The binder covers a surface of sarcosine oxidase subunit gamma made largely of loops, with parts of helices and strands alongside them and the end of the target's chain at one edge.

Target sequence: MGNIKVNVVRKFKSDIEVKEHEDFGIISIRHKIKGSLSKKNLTDIIGSKLPKTNEILFLKKGCLAWMSNDEMWFIFSKSEPKKTINVLTNEIQMLNGLTVDISDSRIVFSLRGVLWRNVLAKGSPANLSDNSLKSGIIRRTRLGLVPVAIWCQDKENAFVICNRSVRDYVFNWLETASLRGSVPAFH

The starting design, a 69-residue minibinder with three helices: MEEFLEVKDELFEAIKKSKNEEAIIDGYWAFRFLETFVENYDEFKDDPFFDDDSEYLIERKRKKIKELQ

The predicted pose of the binder on its target:
């Protein structure tokens, strides 16, 4: 992420530092690769290999996350020029790829601190161990009652993406789960 | 589903008997997780976002029972 201005809506610091962001863009890319030529053209446009199952690739302009066998997410800072994003999406569309801007329907949380796995393990059924959710891995899972995507940047940094409609639930969950000596809410 | 209920109940009993304060707090988190999971299982088992709902999850929660003892 850049170091200029990050639009942080809410934050707290306890066992980990959590920031709620609104300045990330997400383009959903769906493409049925019908042959090696189609795959080659797509990698040329993107400028990288395609992510394998559960892989998230860290690129110069953002990251490219595997979401399913036929869906990837390109996740980027909204500080990226719209022209750069439009060129990318137009070129993918010329290859009969479907691109959808889903930025307004998702919220990204950044989690910083050596204890981020310990916090998330309180509410996620995913295997969050160093051997399973390591740098460059993204998992779709649940956090408490809601679906999320979680990816590991490195030992001290992870990200959680959720639907915008449940942003308050996720923020409050993370705050409660990261407070020292806290217990889960009874509701 | 039966195994999740069994582990949930066993975890609650272990919490009641434990004298390890840190393990008790972690135990309540694990208990609440299982309670939520069991109450919503029909919805969660078919959720395409659900990544791990069986053997690993059970083993992880059974480890919390041992920590309480």
């Amino acid at each position: 992420m850049g170091n200029i201005k990050v639009n942080v809506v809410r934050k707290f610091k306890s066992d980990i530092e959590v920031k709620e962001h609104e300045d990330f863009g997400i383009i959903s890319i769906r493409h049925k690769i019908k042959g090696s030529l189609s795959k080659k053209n797509l990698t040329d446009i993107i400028g990288s290999k395609l992510p394998k199952t559960n892989e998230i690739l860290f690129l110069k302009k953002g990251c490219l996350a595997w979401m399913s066998n036929d869906e990837m997410w390109f996740i980027f800072s909204k500080s990226e020029p719209k022209k750069t994003i439009n060129v990318l999406t137009n070129e993918i569309q010329m290859l009969n790829g479907l691109t959808v801007d889903i930025s307004d329907s998702r919220i990204v949380f950044s989690l910083r601190g050596v204890l981020w796995r310990n916090v998330l393990a309180k509410g996620s059924p995913a295997n969050l161990s160093d051997n399973s959710l390591k740098s460059g891995i993204i998992r779709r899972t649940r956090l408490g009652l809601v679906p999320v995507a979680i990816w590991c940047q490195d030992k001290e940094n992870a990200f959680v993406i959720c639907n915008r409609s449940v942003r308050d639930y996720v923020f409050n969950w993370l705050e409660t789960a990261s407070l020292r000596g806290s217990v889960p809410a009874f509701h | 589903m039966e195994e999740f209920l069994e582990v949930k109940d066993e975890l609650f009993e272990a919490i009641k008997k434990s004298k390890n304060e840190e393990a008790i707090i972690d135990g309540y988190w694990a208990f609440r997780f299982l309670e939520t999971f069991v109450e919503n299982y029909d919805e969660f088992k078919d959720d395409p976002f659900f990544d791990d709902d069986s053997e690993y999850l059970i083993e992880r929660k059974r480890k919390k029972i041992k920590e309480l003892q």

Its second helix lays Trp29 against the target's Lys122, Trp173 and Pro184, Phe33 against the stretch from Gly123 to Pro125, and Phe44 against Arg142. The following loop meets the target's strand around Thr141, and the third helix reaches its Asn127. All structures and binding effects described here come from computation, and none has been measured. Each candidate mutates the incumbent, the best binder so far, and is compared with it.

The first candidate has phenylalanine in place of Arg32, which rests on the target's Pro184 and hydrogen-bonds to the backbone of Ala185. Predicted affinity is about unchanged. The ring keeps the proline contact without the hydrogen bond, which suggests that this bond contributes little. Arg32 stays.

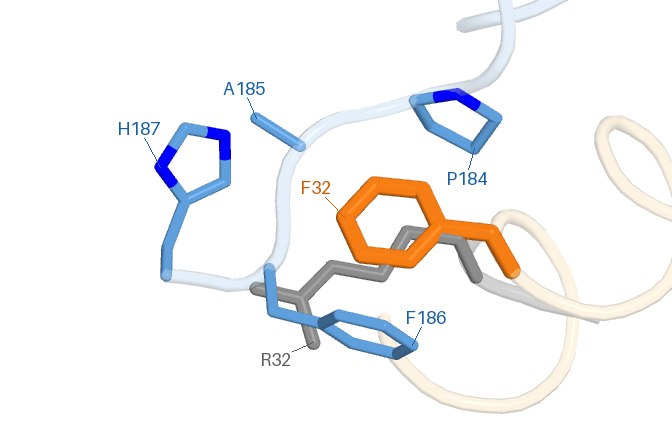
Phenylalanine (orange) in place of Arg32 (gray), with the target's Pro184, Ala185, Phe186 and His187 in blue. Dashes in these pictures mark polar contacts in a single prediction; the discussion ignores those that don't recur across predictions.

Next comes phenylalanine in place of Arg60, a third-helix residue hydrogen-bonded to the backbone of the target's Ser124. The candidate ranks level with the incumbent and is set aside. The ring settles on the target's Ala121, while the binder's Phe49 and Phe50 lose some packing, so gains and losses may cancel.

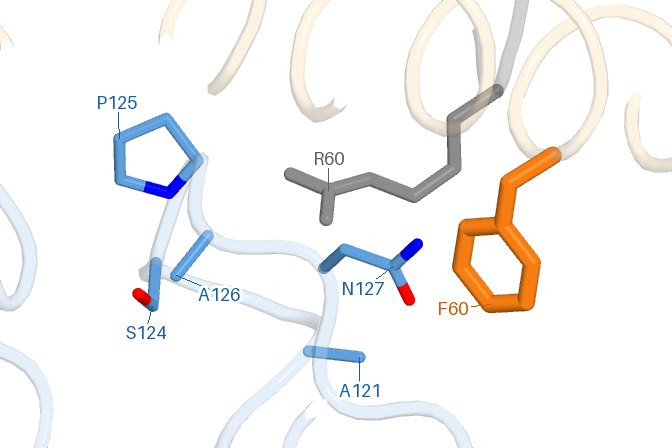
Phenylalanine in place of Arg60, near the target's Ala121 and Ser124 to Asn127.

Lysine in place of Arg60 alters the same contact with the target's Ser124 while keeping the positive charge. Again the ranking hardly moves, and arginine remains. Lysine finds no lasting partner on the target, so position 60 appears to add little in this pose.

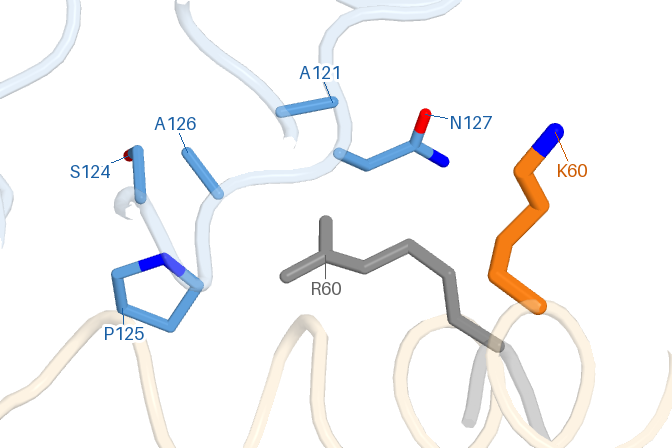
Lysine in place of Arg60, with the target's Ala121 and Ser124 to Asn127.

In the first helix, glutamate in place of Lys8 reverses the charge of a residue with no regular target contact. This candidate underperforms in silico and is dropped. It cannot be placed reliably on the target, so there are no contacts to explain the result.

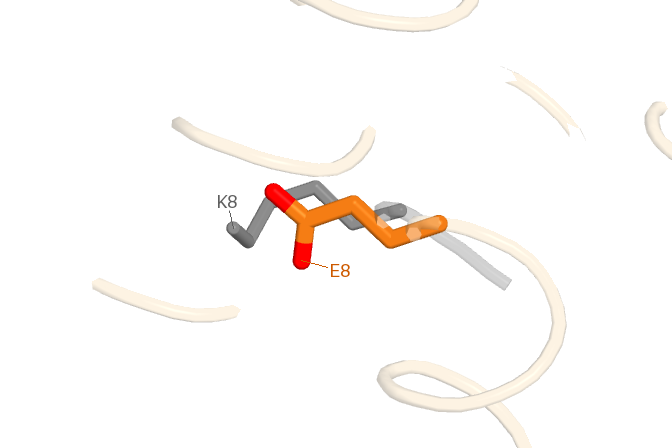
Glutamate in place of Lys8, with no target residue near enough to show.

Phenylalanine in place of Tyr56 removes the hydroxyl from a third-helix ring that lies against the target's Asn127. Predicted affinity holds steady, and the incumbent stands. The new ring lies against the same asparagine, implying that the hydroxyl is dispensable here.

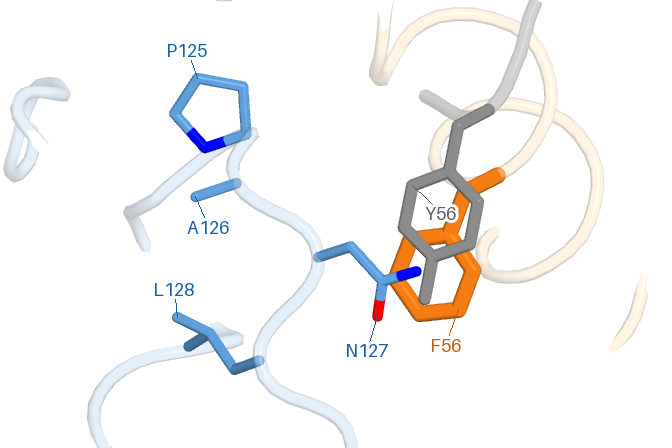
Phenylalanine in place of Tyr56, beside the target's Pro125 to Leu128.

Proline in place of Asp26 changes a residue early in the second helix that has no persistent contact with the target. The two designs rank about equally, so aspartate stays. Proline makes no contact either. It often disrupts helices, but may be tolerated this near the start of one.

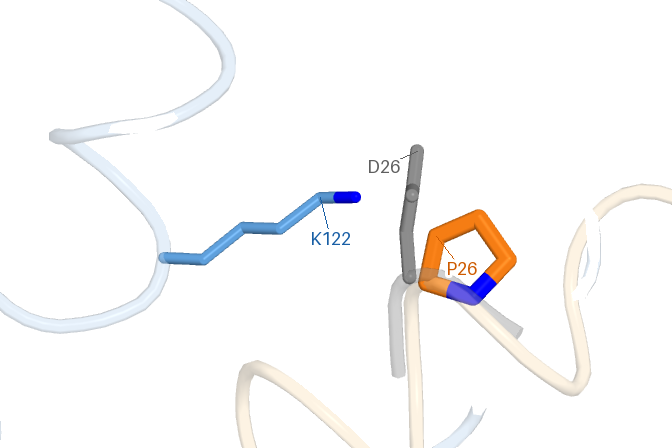
Proline in place of Asp26, near the target's Lys122.

The binder's loop receives leucine in place of Phe49, which touches the target's Arg140 and Pro147 and shares a backbone hydrogen bond with Thr141. The candidate performs much like the incumbent in silico and is not kept. Leucine sits against Arg140 and Thr141, so a smaller hydrophobic side chain seems adequate along this strand.

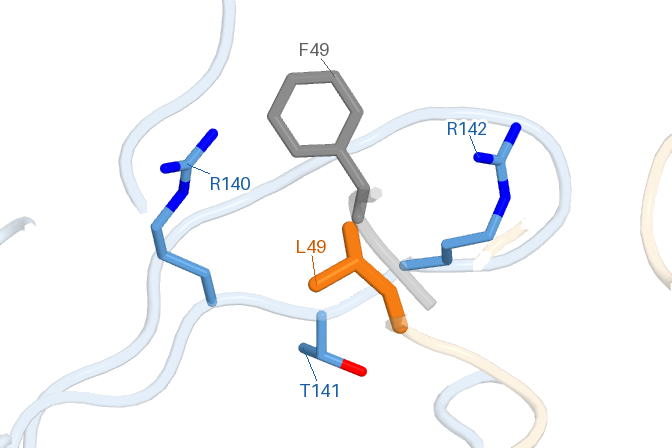
Leucine in place of Phe49 by the target's Arg140 to Arg142, with the old binder overlaid on the new pose.

Leucine in place of Phe33 changes the second-helix residue that covers the target's Gly123, Ser124 and Pro125. Predicted affinity increases, and this candidate becomes the incumbent. Leucine covers the same residues, but the pose shifts. The binder's Phe37 and Phe44 now reach Pro125 and its Glu43 forms a salt bridge with the target's Arg142, while Phe49 and Phe50 give up some packing. The smaller side chain probably lets the helix settle more comfortably against a stretch that offers little room for a ring.

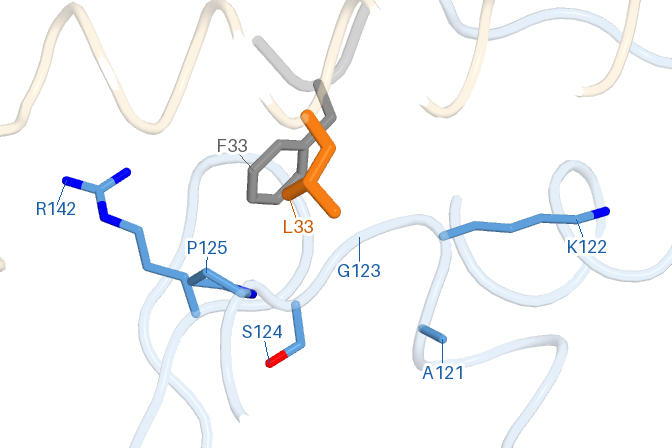
Leucine in place of Phe33, with the target's Ala121 to Pro125 and Arg142.

With Leu33 carried forward, the next mutation is lysine in place of Tyr28, which leans on the target's Pro184 from the second helix. The candidate ranks far better and takes over as incumbent. Lysine lies along the target's Val183, Pro184 and Phe186, and the binder's Phe12, Ile15 and Phe31 all gain contact with Phe186. A plausible reading is that the slender, flexible chain supplies hydrocarbon surface while leaving room for a hydrophobic cluster around the target's ring.

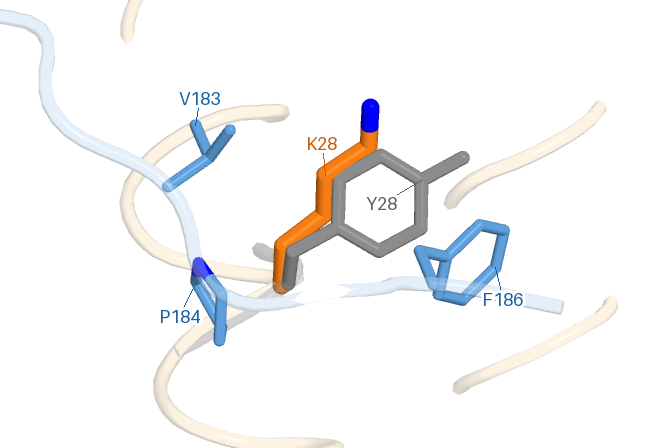
Lysine in place of Tyr28, beside the target's Val183, Pro184 and Phe186.

The design with Leu33 and Lys28 then receives phenylalanine in place of Asp53, a third-helix residue that touches the target's Pro125 and Ala126 and forms a salt bridge with Arg139. Predicted affinity decreases, so aspartate is retained. The ring still meets Pro125 and Ala126 but cannot make the salt bridge, the likely source of the penalty.

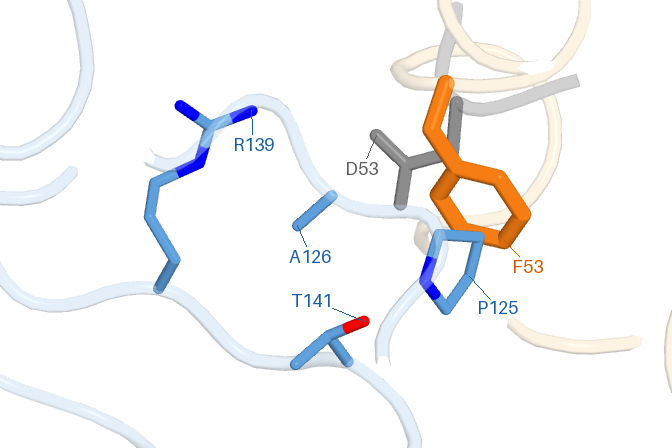
Phenylalanine in place of Asp53, among the target's Pro125, Ala126, Arg139 and Thr141.

Asparagine in place of Glu22 neutralizes a second-helix residue that only grazes the target's Arg180. There is no clear difference in rank, and the incumbent is unchanged. Asparagine has no consistent target partner. Although packing shifts around the binder's Trp29 and Phe49, the glancing contact appears to be worth little.

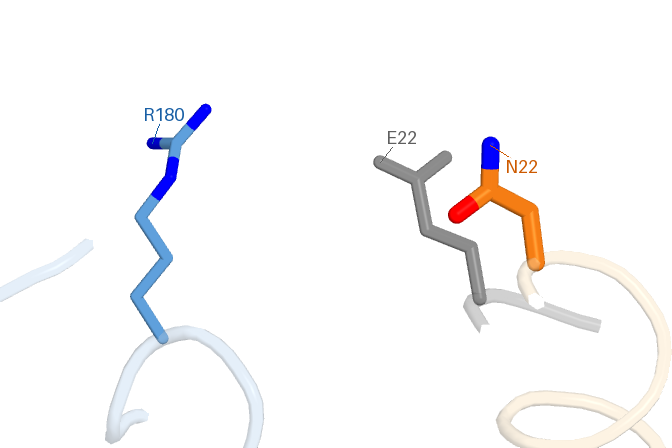
Asparagine in place of Glu22, near the target's Arg180.

Another candidate carries aspartate in place of Tyr56, which by now rests against the target's Ala126 and Asn127 and hydrogen-bonds to the latter. It outperforms the incumbent in silico and replaces it. Aspartate keeps a hydrogen bond to Asn127 without the ring's packing. The binder's Leu33 gains contact with the target's Ser124 and Pro125, while its Trp29 loses Trp173 and Thr176. Since phenylalanine made no difference here in an earlier design, the benefit may come from shedding bulk while keeping a polar partner for the asparagine.

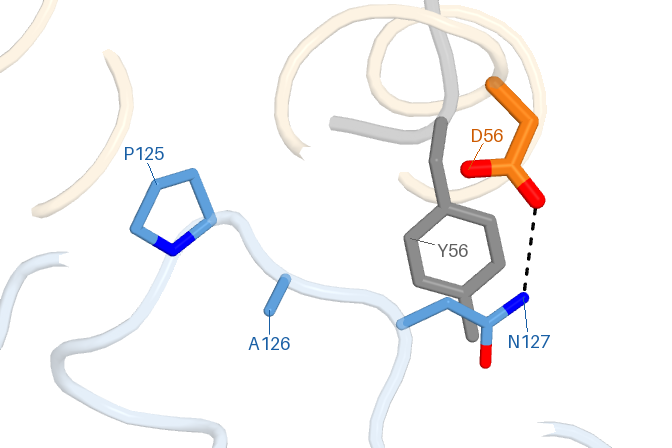
Aspartate in place of Tyr56, beside the target's Pro125, Ala126 and Asn127.

Asp56 is carried into a candidate with threonine in place of Phe44, whose ring lies against the target's Arg142. Predicted affinity decreases sharply, and the mutation is discarded. Threonine scarcely reaches the arginine, and the binder's Glu43 loses its salt bridge to it. The broad aromatic face probably helps hold Arg142 where the acid can meet it.

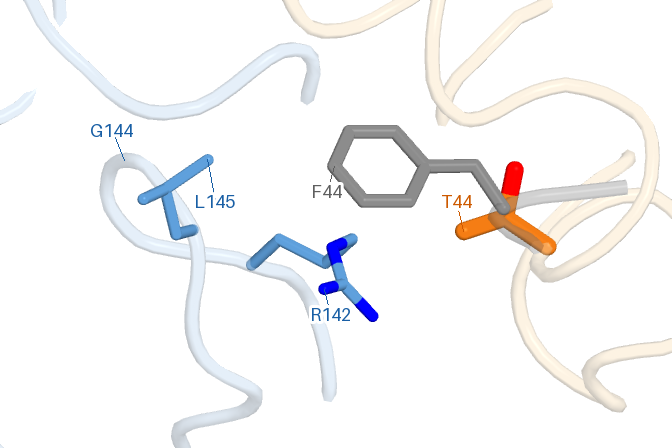
Threonine in place of Phe44, with the target's Arg142, Gly144 and Leu145.

Serine in place of Phe12 shrinks a first-helix residue that contacts the target's Phe186 and His187. The candidate ranks about the same, leaving Phe12 in the incumbent. Serine still touches Phe186, though not His187, which suggests that this side of the cluster does not need a large ring.

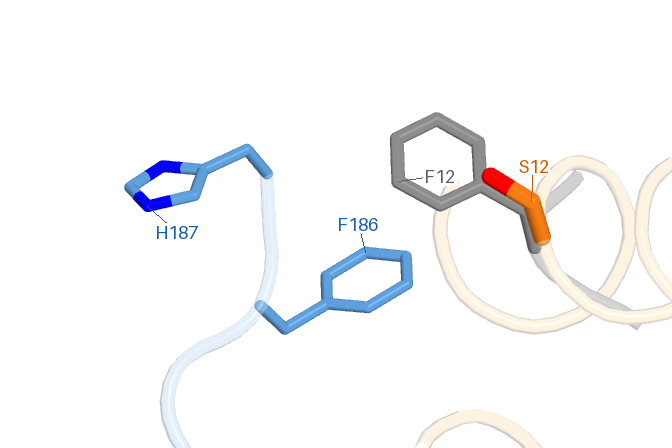
Serine in place of Phe12, next to the target's Phe186 and His187.

Methionine in place of Phe31 alters another neighbor of the target's Phe186, this time from the second helix. It ranks worse and is not adopted. Methionine makes no sustained target contact, and the binder's Phe12 and Ile15 also lose hold of Phe186. The rigid ring at position 31 may organize the cluster in a way that a flexible chain cannot.

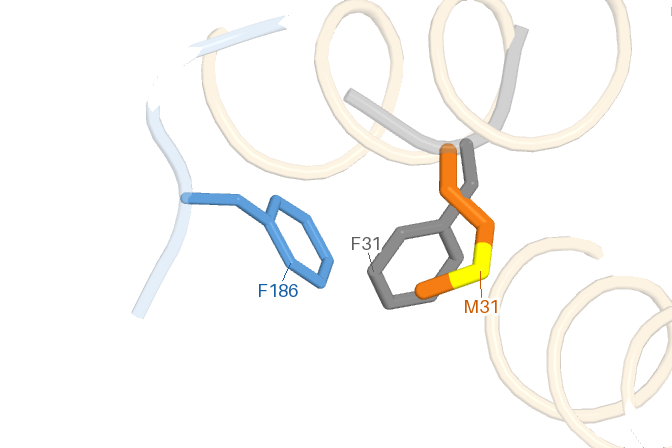
Methionine in place of Phe31, near the target's Phe186.

Lysine in place of Glu35 reverses a second-helix charge that has no stable contact with the target. The candidate underperforms by a wide margin in silico, and glutamate stays. No trustworthy pose emerges, so contacts cannot account for the drop. As the binder faces several basic target residues, added positive charge could be unwelcome, but that is conjecture.

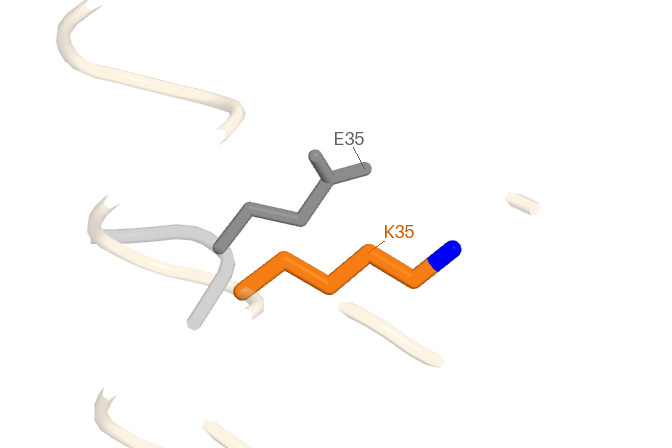
Lysine in place of Glu35, overlaid on the earlier design's pose, with no target residue near enough to show.

Lysine in place of Arg60 returns in a different setting, as the arginine now hydrogen-bonds to the backbone of the target's Pro125 and Ala126 and lies against Asn127. Predicted affinity decreases, and arginine is kept. Lysine bonds to the backbone of Ser124 and Ala126, and the hydrogen bond from the binder's Asp56 moves to the backbone of Asn127. Arginine's broad guanidinium group seems to suit this loop in the present pose, which would explain why the same mutation cost nothing earlier.

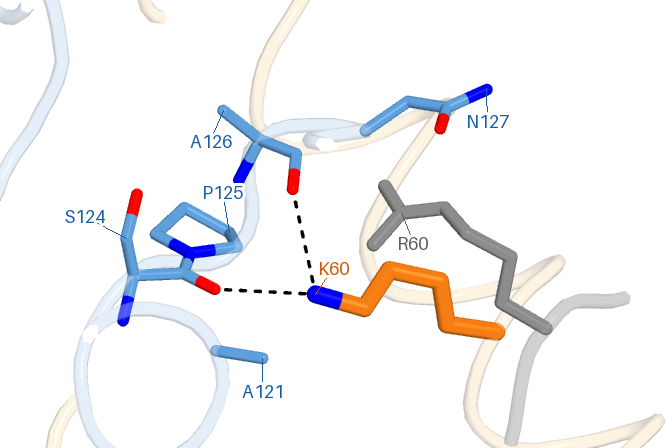
Lysine in place of Arg60, alongside the target's Ala121 and Ser124 to Asn127.

The best design overall has lysine in place of Tyr28, leucine in place of Phe33 and aspartate in place of Tyr56. It ranks far better than the starting design, and its interface is predicted with confidence.

Final sequence: MEEFLEVKDELFEAIKKSKNEEAIIDGKWAFRLLETFVENYDEFKDDPFFDDDSEDLIERKRKKIKELQ

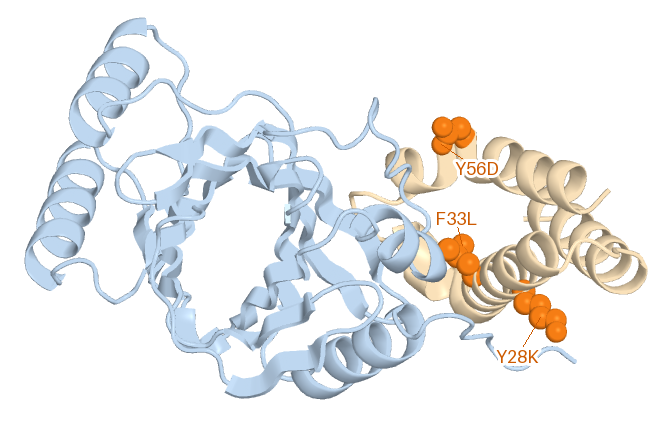
The final complex, with the target pale blue, the binder pale orange, and the binder's Lys28, Leu33 and Asp56 as orange spheres.

The predictions favor a binder that engages three parts of this surface. Around the target's Val183, Pro184 and Phe186, they favor hydrophobic packing, with slender Lys28 and aromatic Phe31 supported by Ile15. The binder's Trp29 spans from this patch to the target's Lys122, although no mutation tests its importance. Along the target's Gly123 to Asn127, they favor a moderately sized hydrophobic residue at binder position 33, with polar partners from the third helix: aspartate at 53 and 56, and arginine at 60 for the exposed backbone. At the target's Arg142, they favor an aromatic ring at binder position 44, with Glu43 and Asp47 forming salt bridges beside it.

Binder positions 12, 22, 26, 32 and 49 each tolerate the one replacement tried. The predictions disfavor trading Phe44 for a small polar residue, Phe31 for a flexible chain or Asp53 for a ring, and they disfavor charge reversal at Lys8 or Glu35, even though neither holds on to the target. Tolerance also depends on the pose: lysine can stand in for Arg60 in the starting design, but lowers predicted affinity once that arginine is more closely engaged with the target's loop.